# Designing a minibinder against a CinA-like protein

The target was a CinA-like protein from Bdellovibrionales.

Target sequence: MSLNNEKLQELIRSLRDQKLTVGFAESCTGGALSAFLTEQPGVSDIFLGSVVSYSNEAKVDLLGVRRDTLMQEGAVSETVARQMAHGVRRQLKTDWSVAITGIAGPTGGTPSKPVGTVCFAIAGPGFEDSRKELFSGDRKSIQMTSVDYAVAWLKEVLDKK

Starting minibinder: GITVEMYVEPDDDGEMRFVVELEGKIESAKQARKLAKKLAKKIPSKAVAKKLRDRMEFLARFIEDYGQAITTHMRLAN

This is the structural model for those sequences.
């Protein structure tokens, strides 16, 4: 499975044409979304950076994710994803942000949140939304599908504004 | 299978809004588009019906690009 370079280039062009910046808050993807974006040369005009908040404490300390939300809903939840997106947007002062938190496996799943459960959020000017999906496959494919999903979704959001 | 629930609830201002919840495995782009068309006819809110059509079309295109089914959980409200 390979990442969708064509969709990535479309996203970069859309951000650049509108002079918009983006930042990412990653967890289960471990920085893979940021790495995918930065494989394209010359993206410093639109990409300001990312936070890889792998632990709950990193989510709290770096992104301002609320402890009560983590206790009540868990780190893999749409609410935490929204808080991560808002947090990174505030910290990096980007126009847009994308957050990813999920269970890439092979362990860590529960009956209500099996391995492959991934939550996403996007925040931007006048916009906030989140999604929850369940991807199949091994750890790597879940991580890569999450990266491609995030790129495709942000591109769609920018197209529909 | 696919579970669909439709109901009304108060929003933050106390105004009633229409909600659609959908959970289940979307096997193909064709299924996603057929389901969107079928469900949108049952949704009295034009805004929620549009959100459903857009979300299902996104899933349809995503499935086409990856050749894999996707299990989704969506909650759409105005």
């Amino acid at each position: 499975m390979s990442l969708n370079n064509e969709k990535l280039q479309e996203l970069i062009r859309s951000l650049r044409d509108q002079k918009l910046t983006v930042g990412f808050a990653e967890s289960c993807t471990g920085g893979a979304l940021s790495a995918f974006l930065t494989e394209q040369p010359g993206v410093s005009d639109i990409f300001l950076g990312s936070v890889v908040s792998y632990s709950n404490e990193a989510k709290v300390d770096l992104l301002g994710v609320r402890r009560d939300t983590l206790m009540q809903e868990g780190a893999v939840s749409e609410t935490v994803a929204r808080q991560m997106a808002h947090g990174v947007r505030r910290q990096l002062k980007t126009d847009w942000s994308v957050a990813i938190t999920g269970i890439a496996g092979p362990t860590g799943g529960t009956p209500s949140k099996p391995v492959g459960t991934v939550c996403f959020a996007i925040a931007g000017p006048g916009f906030e939304d989140s999604r929850k999906e369940l991807f199949s496959g091994d750890r790597k494919s879940i991580q890569m599908t999450s990266v491609d999903y995030a790129v495709a979704w942000l591109k769609e959001v920018l197209d529909k504004k | 299978g696919i579970t669909v629930e439709m109901y009304v609830e108060p929003d933050d201002d106390g105004e009633m809004r229409f909600v659609v919840e959908l959970e289940g495995k979307i096997e193909s782009a064709k299924q996603a588009r057929k389901l969107a068309k079928k469900l949108a006819k049952k949704i009295p809110s034009k805004a929620v019906a549009k959100k459903l059509r857009d979300r299902m079309e996104f899933l349809a295109r995503f499935i086409e690009d990856y050749g894999q089914a996707i299990t989704t959980h969506m909650r759409l409200a105005n």

Every structure and every effect on binding described here was computed, not measured.

1. For the first candidate, F58V/Q68D, the predicted effect on binding was strongly unfavorable against the starting design, our initial reference. No reliable pose emerged. F58, on the binder's second helix, had rested against target Y149, A152, W153 and E156, while Q68, in a loop, only grazed target M1 and S136. Valine probably could not cover the ring's patch, although both replacements were made at once.

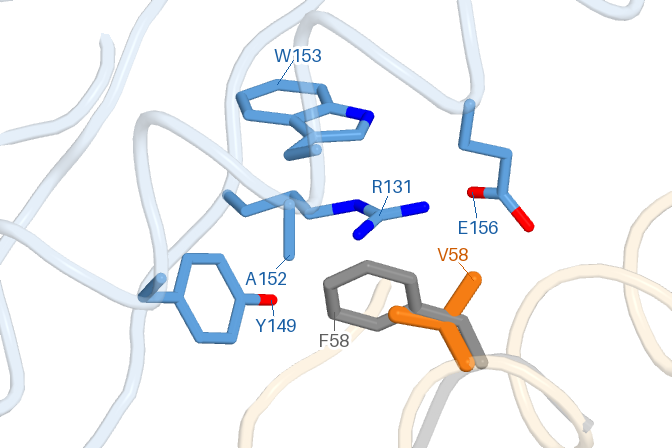
F58V laid onto the reference pose near target Y149, A152 and W153, with the old side chain gray, the new one orange and target residues blue. Each close-up shows one of several predicted models, with close polar atoms joined by dashes; only those that persist from model to model count as bonds in the text.

2. Predicted affinity after R55Y/F62H stood far below that of the reference, and the complex could not be modelled with confidence. Both positions lay on the second helix. R55 had formed a salt bridge with target E133 and leaned on target R131 despite their shared charge; F62 had covered target T145, D148 and Y149. Tyrosine could not supply the charge, and histidine offered a smaller, more polar ring.

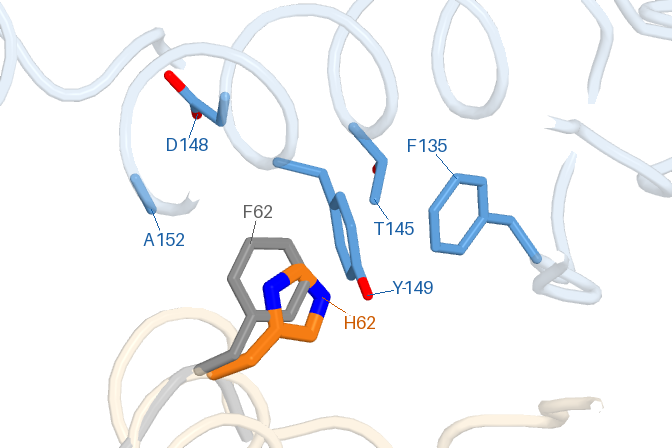
F62H laid onto the reference pose, with target T145, D148 and Y149.

3. The R55F/Y66M candidate was expected to bind far less tightly than the reference. Again there was no dependable pose. Phenylalanine could not pair with target E133, and methionine lacked the hydroxyl with which Y66, further along the helix, had hydrogen-bonded to target D148. Either loss might have mattered.

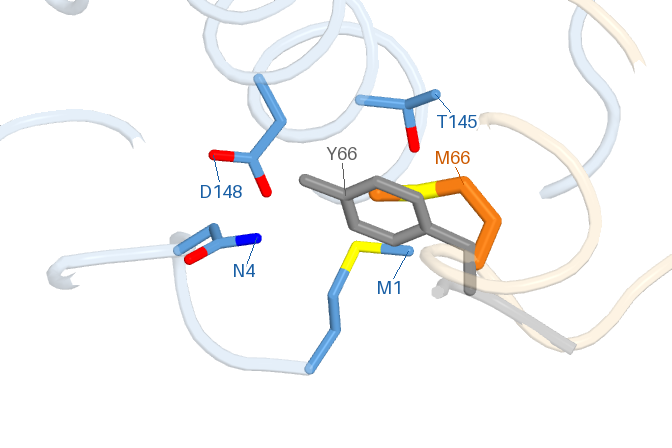
Y66M laid onto the reference pose, with target M1, N4 and D148.

4. With M56L/Y66N adopted, the target was predicted to be held more tightly, and this candidate became the reference. Helix position 56 made no lasting contact as methionine or leucine. N66 gave up the tyrosine's hydrogen bond and packing against target D148, merely brushing that residue and target M1. The contacts did not explain the gain, but they suggested that this hydrogen bond was dispensable.

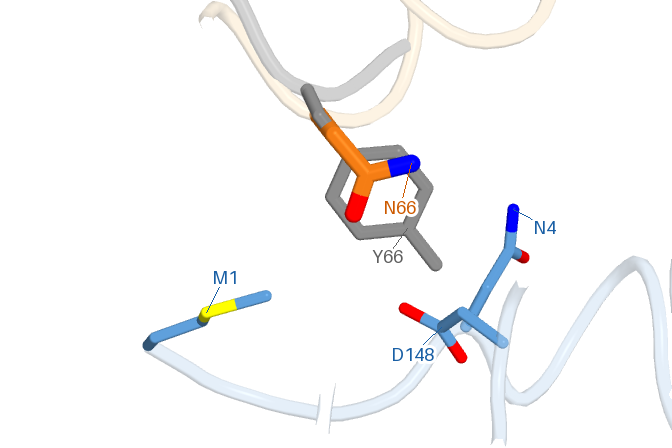
Y66N beside target M1, N4 and D148.

5. Next came D65I/H73N, with a computed effect that was unfavorable for binding. Helix position 65 just reached target N4 both before and after. On the binder's third strand, H73 had lain against target K132, which the smaller asparagine scarcely met. That loss offered one explanation, though a hydrophobic residue at the edge of the interface might also have carried a cost.

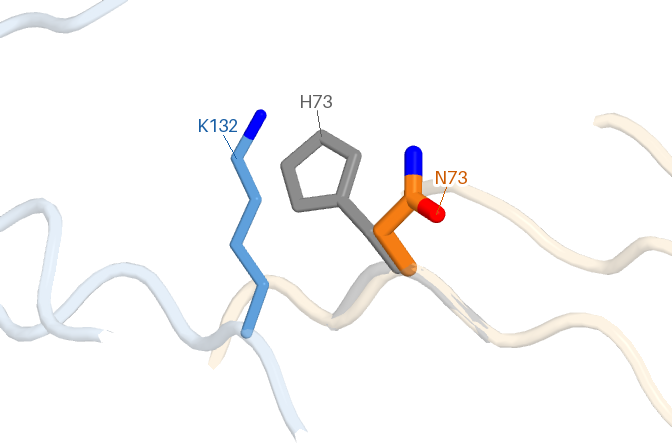
H73N beside target K132.

6. The F58L/I70T candidate's predicted engagement with the target faded sharply, leaving no trustworthy pose. Leucine kept position 58 hydrophobic but lacked the broad, flat face that had met target Y149 and W153. I70, on the third strand, had nestled against target E133 and F135, and threonine was shorter and more polar. Packing on both helix and strand could therefore have suffered.

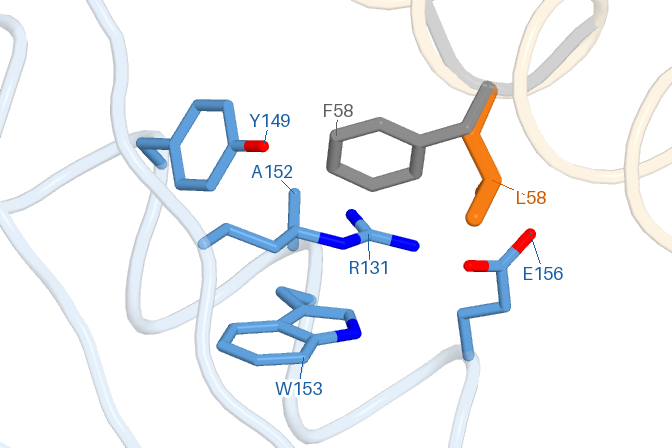
F58L laid onto the reference pose, with target Y149, A152 and W153.

7. For F58M/F62H, the predicted effect on binding was again strongly unfavorable, and the binder could not be placed reliably. The two phenylalanines had sat a helical turn apart, sharing target Y149 and together covering the target helix from T145 to E156. A flexible methionine and a polar histidine were probably poor substitutes for that continuous nonpolar surface.

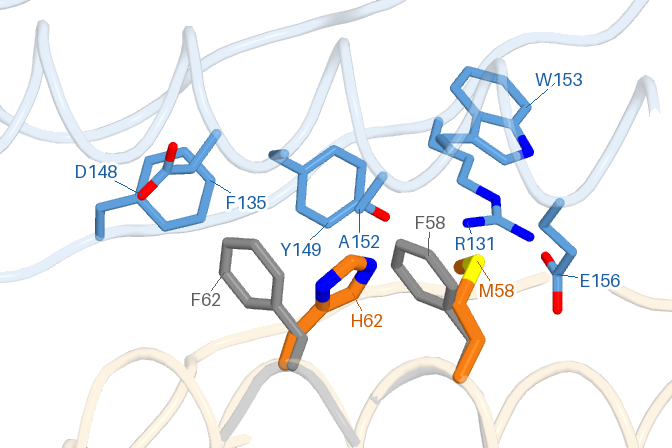
F58M/F62H laid onto the reference pose, with target D148, Y149, A152 and W153.

8. Modelled affinity after L59I/F62T stood far below that of the reference. T62 only skimmed target T145 and Y149, where the ring had packed, and helix position 59 lost its faint contact with target E133. Elsewhere, binder F58 left target E156, binder N66 settled against target M1 and T145, and binder Q68 traded the hydrogen bond it had made to target S136 for simple packing. The new contacts apparently could not compensate.

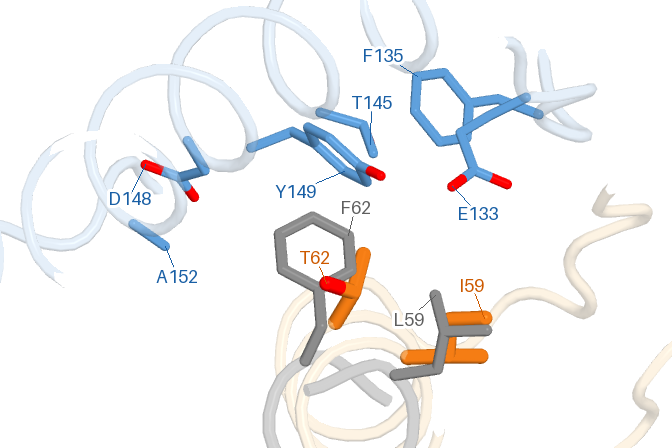
L59I/F62T among target E133, F135, T145 and Y149.

9. The R55K/R61Q candidate was expected to bind far less tightly than the reference, and it yielded no convincing pose. Lysine kept the charge facing target E133 but lacked arginine's flat guanidinium group, which can stack on another arginine such as target R131. Neutral glutamine could not reproduce the salt bridge from R61, on the same binder helix, to target E156.

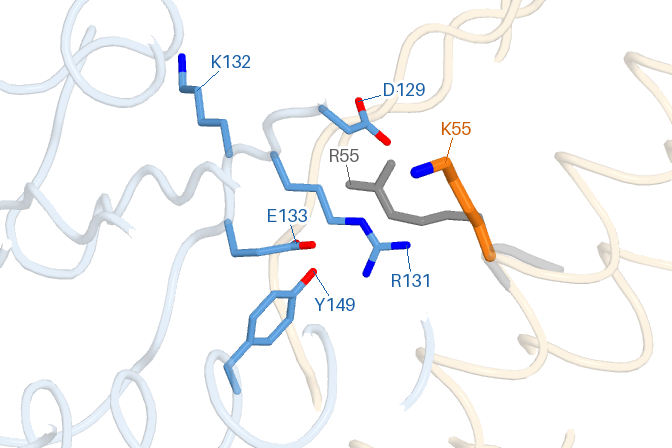
R55K laid onto the reference pose, with target R131 and E133.

10. Had R61H/I70K been adopted, the target would have been held much more weakly, by prediction. H61 lost the salt bridge to target E156 and found no other stable partner. K70 still lay against target F135 but no longer against E133, despite their opposite charges. Binder Q68 also lost its hydrogen bond to target S136. Binder F58 gained contact with target R131, and binder K50 moved away from the like charge of target K160, but neither shift seemed to offset the losses.

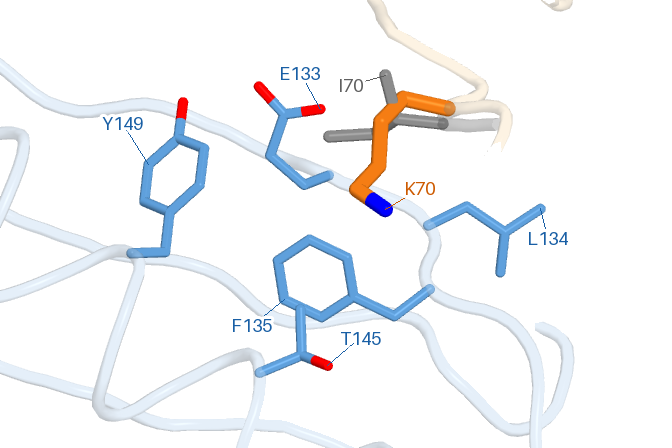
I70K beside target E133, L134 and F135.

11. Next came F58Y/L59R, with a computed effect that was strongly unfavorable and a pose too uncertain to interpret. Tyrosine preserved the ring but added a hydroxyl, perhaps unwelcome against target Y149, A152 and W153. Arginine put a long, charged side chain where leucine had only just reached target E133, and it might have crowded the interface or disturbed the binder's core.

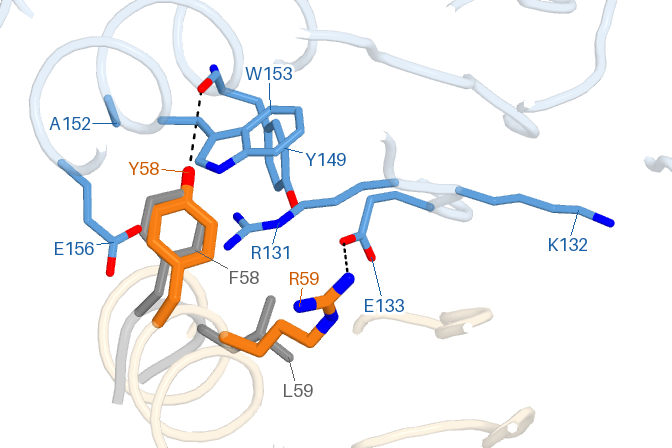
F58Y/L59R with target E133, Y149, A152 and W153.

12. The F58H/Q68M candidate's modelled engagement with the target fell away steeply, with no reliable pose. Histidine brought polar nitrogens to the largely nonpolar patch around target A152 and W153, while methionine could not keep Q68's hydrogen bond to target S136. Position 58 was the likelier cause, given the earlier candidates that changed it.

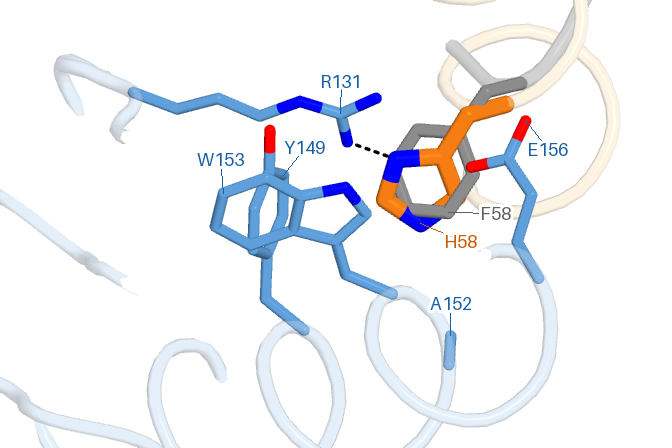
F58H with target Y149, A152 and W153.

13. For R55W/F62I, the predicted effect on binding was strongly unfavorable. The binder moved to a different pose, with W55 grazing target R82 and E128 and I62 resting on target H86. Without the salt bridge to target E133 and the ring against target Y149, the original site had presumably lost its advantage.

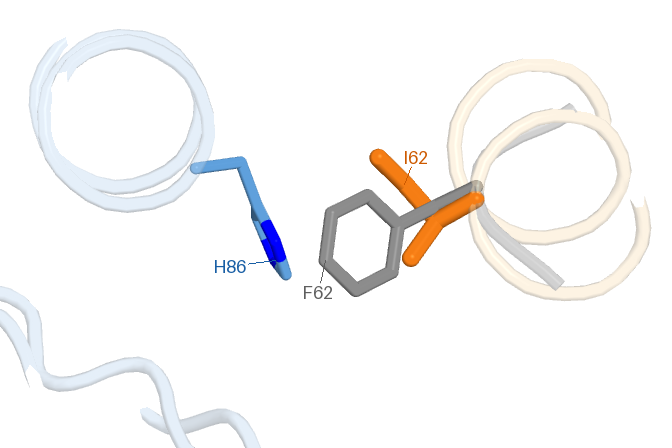
F62I beside target H86, with the old binder laid onto the new pose.

14. Predicted affinity after R55P/L59S stood far below that of the reference, and no credible complex formed. Proline removed the charge that had paired with target E133, and it tends to break helices. Serine removed a hydrophobic side chain one turn along. The binder's helix itself might thus have been weakened.

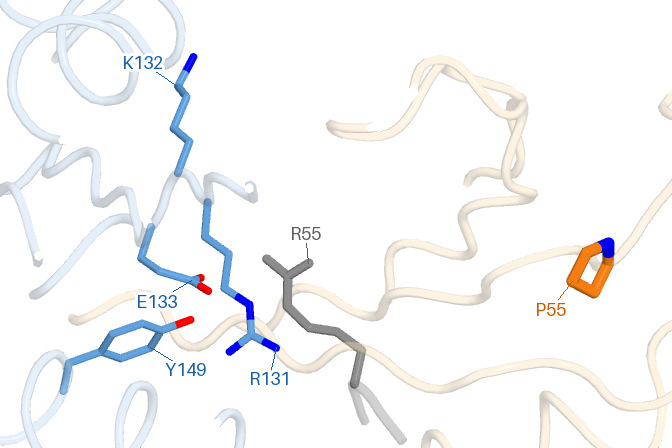
R55P laid onto the reference pose, with target R131 and E133.

15. The D11G/Q68I candidate was expected to bind more tightly than the reference, and it took over that role. Position 11, on the binder's first strand, made no persistent contact in either form. I68 gave up the hydrogen bond to target S136 and only lightly met target T145. That bond was apparently not essential, but the contacts did not account for the gain, and neither replacement could be credited alone.

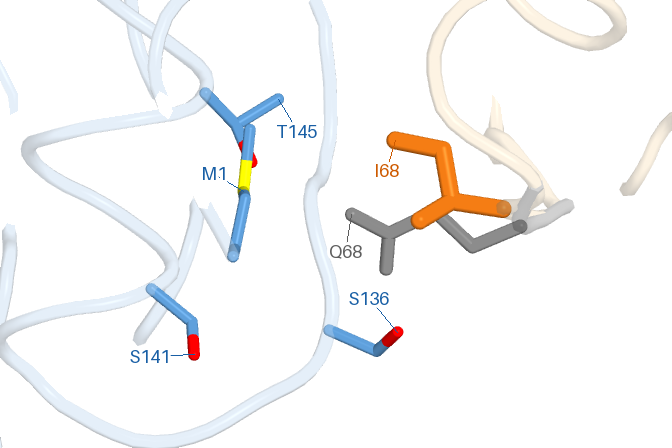
Q68I near target S136 and T145.

16. With R55K/T72W in place, the target was predicted to be held much more weakly, and the pose became unreliable. Both original residues had engaged target E133: R55 through its salt bridge, and T72, on the third strand, through a hydrogen bond. Changing to lysine and a bulky tryptophan plausibly disrupted this arrangement from both sides.

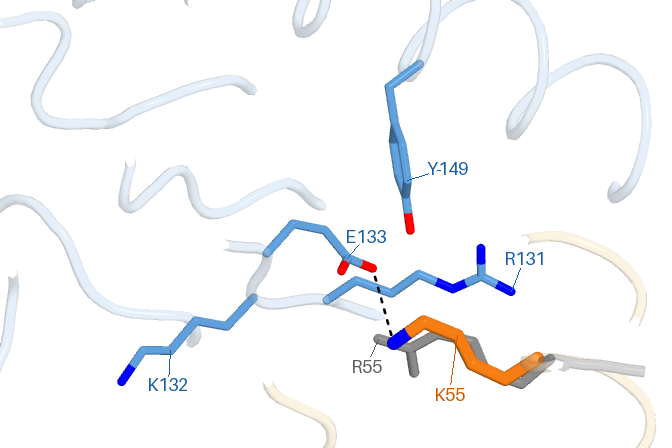
R55K with target R131, K132 and E133.

17. Next came R61A/T71N, with a computed effect that was strongly unfavorable for binding. On the third strand, N71 retained both the backbone hydrogen bond and the packing that threonine had made with target L134. A61 lost the salt bridge to target E156. That pointed to R61, although asparagine also suits a strand less well than threonine does.

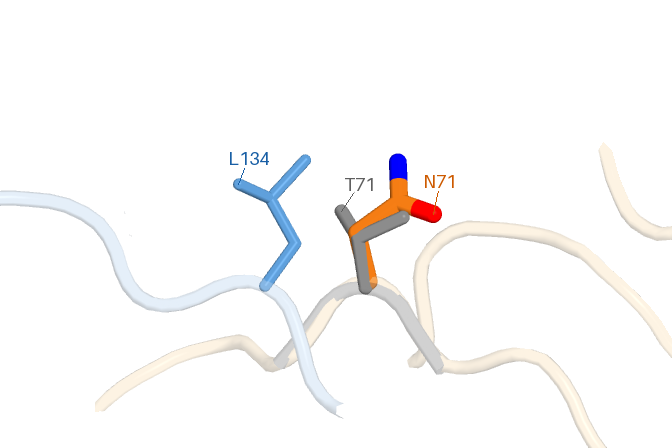
T71N beside target L134.

18. The G11D/N66Y candidate's predicted engagement with the target faded. Both replacements restored starting residues. D11 still made no lasting contact, while Y66 lay against target N4 and D148 and hydrogen-bonded to N4, where asparagine had only brushed M1 and D148. The added contacts did not explain the decline, and the two reversions could not be separated.

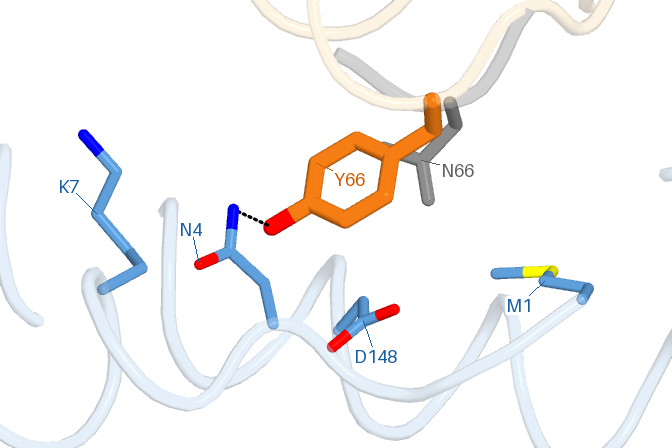
N66Y beside target M1, N4 and D148.

The best design was therefore candidate 15, which carried D11G/M56L/Y66N/Q68I. It had a confidently modelled interface and was predicted to bind far better than the start.

Final sequence: GITVEMYVEPGDDGEMRFVVELEGKIESAKQARKLAKKLAKKIPSKAVAKKLRDRLEFLARFIEDNGIAITTHMRLAN

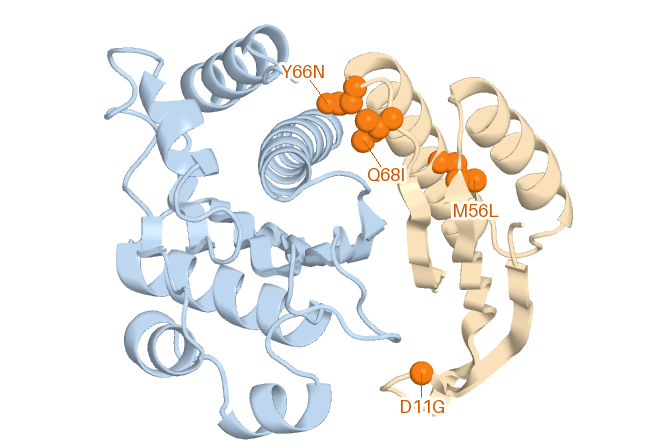
The final complex, with the target pale blue, the binder pale orange and the side chains that differ from the start as orange spheres.

So what did this target want? The predictions favored a binder helix carrying two phenylalanines, F58 against target Y149, A152, W153 and E156, and F62 against target T145, D148, Y149 and A152. They favored salt bridges around those rings, from R55 to target E133 and from R61 to target E156. Binder D54 also paired with target K160, although it was never varied. Alongside the helix, they favored a binder strand joined to the target's strand, with hydrophobic I70 on target E133 and F135, T71 bonded through its backbone to target L134, and small, polar T72 bonded to target E133.

The predictions argued against smaller or more polar side chains at binder positions 58 and 62, and against giving up arginine at 55 or 61. Every candidate that changed one of these fared far worse, though replacements always came in pairs, so each position's role remained an inference. The predicted gains came from pairs at the rim of the interface or away from it, where hydrogen bonds from positions 66 and 68 could be given up while the central contacts stayed intact.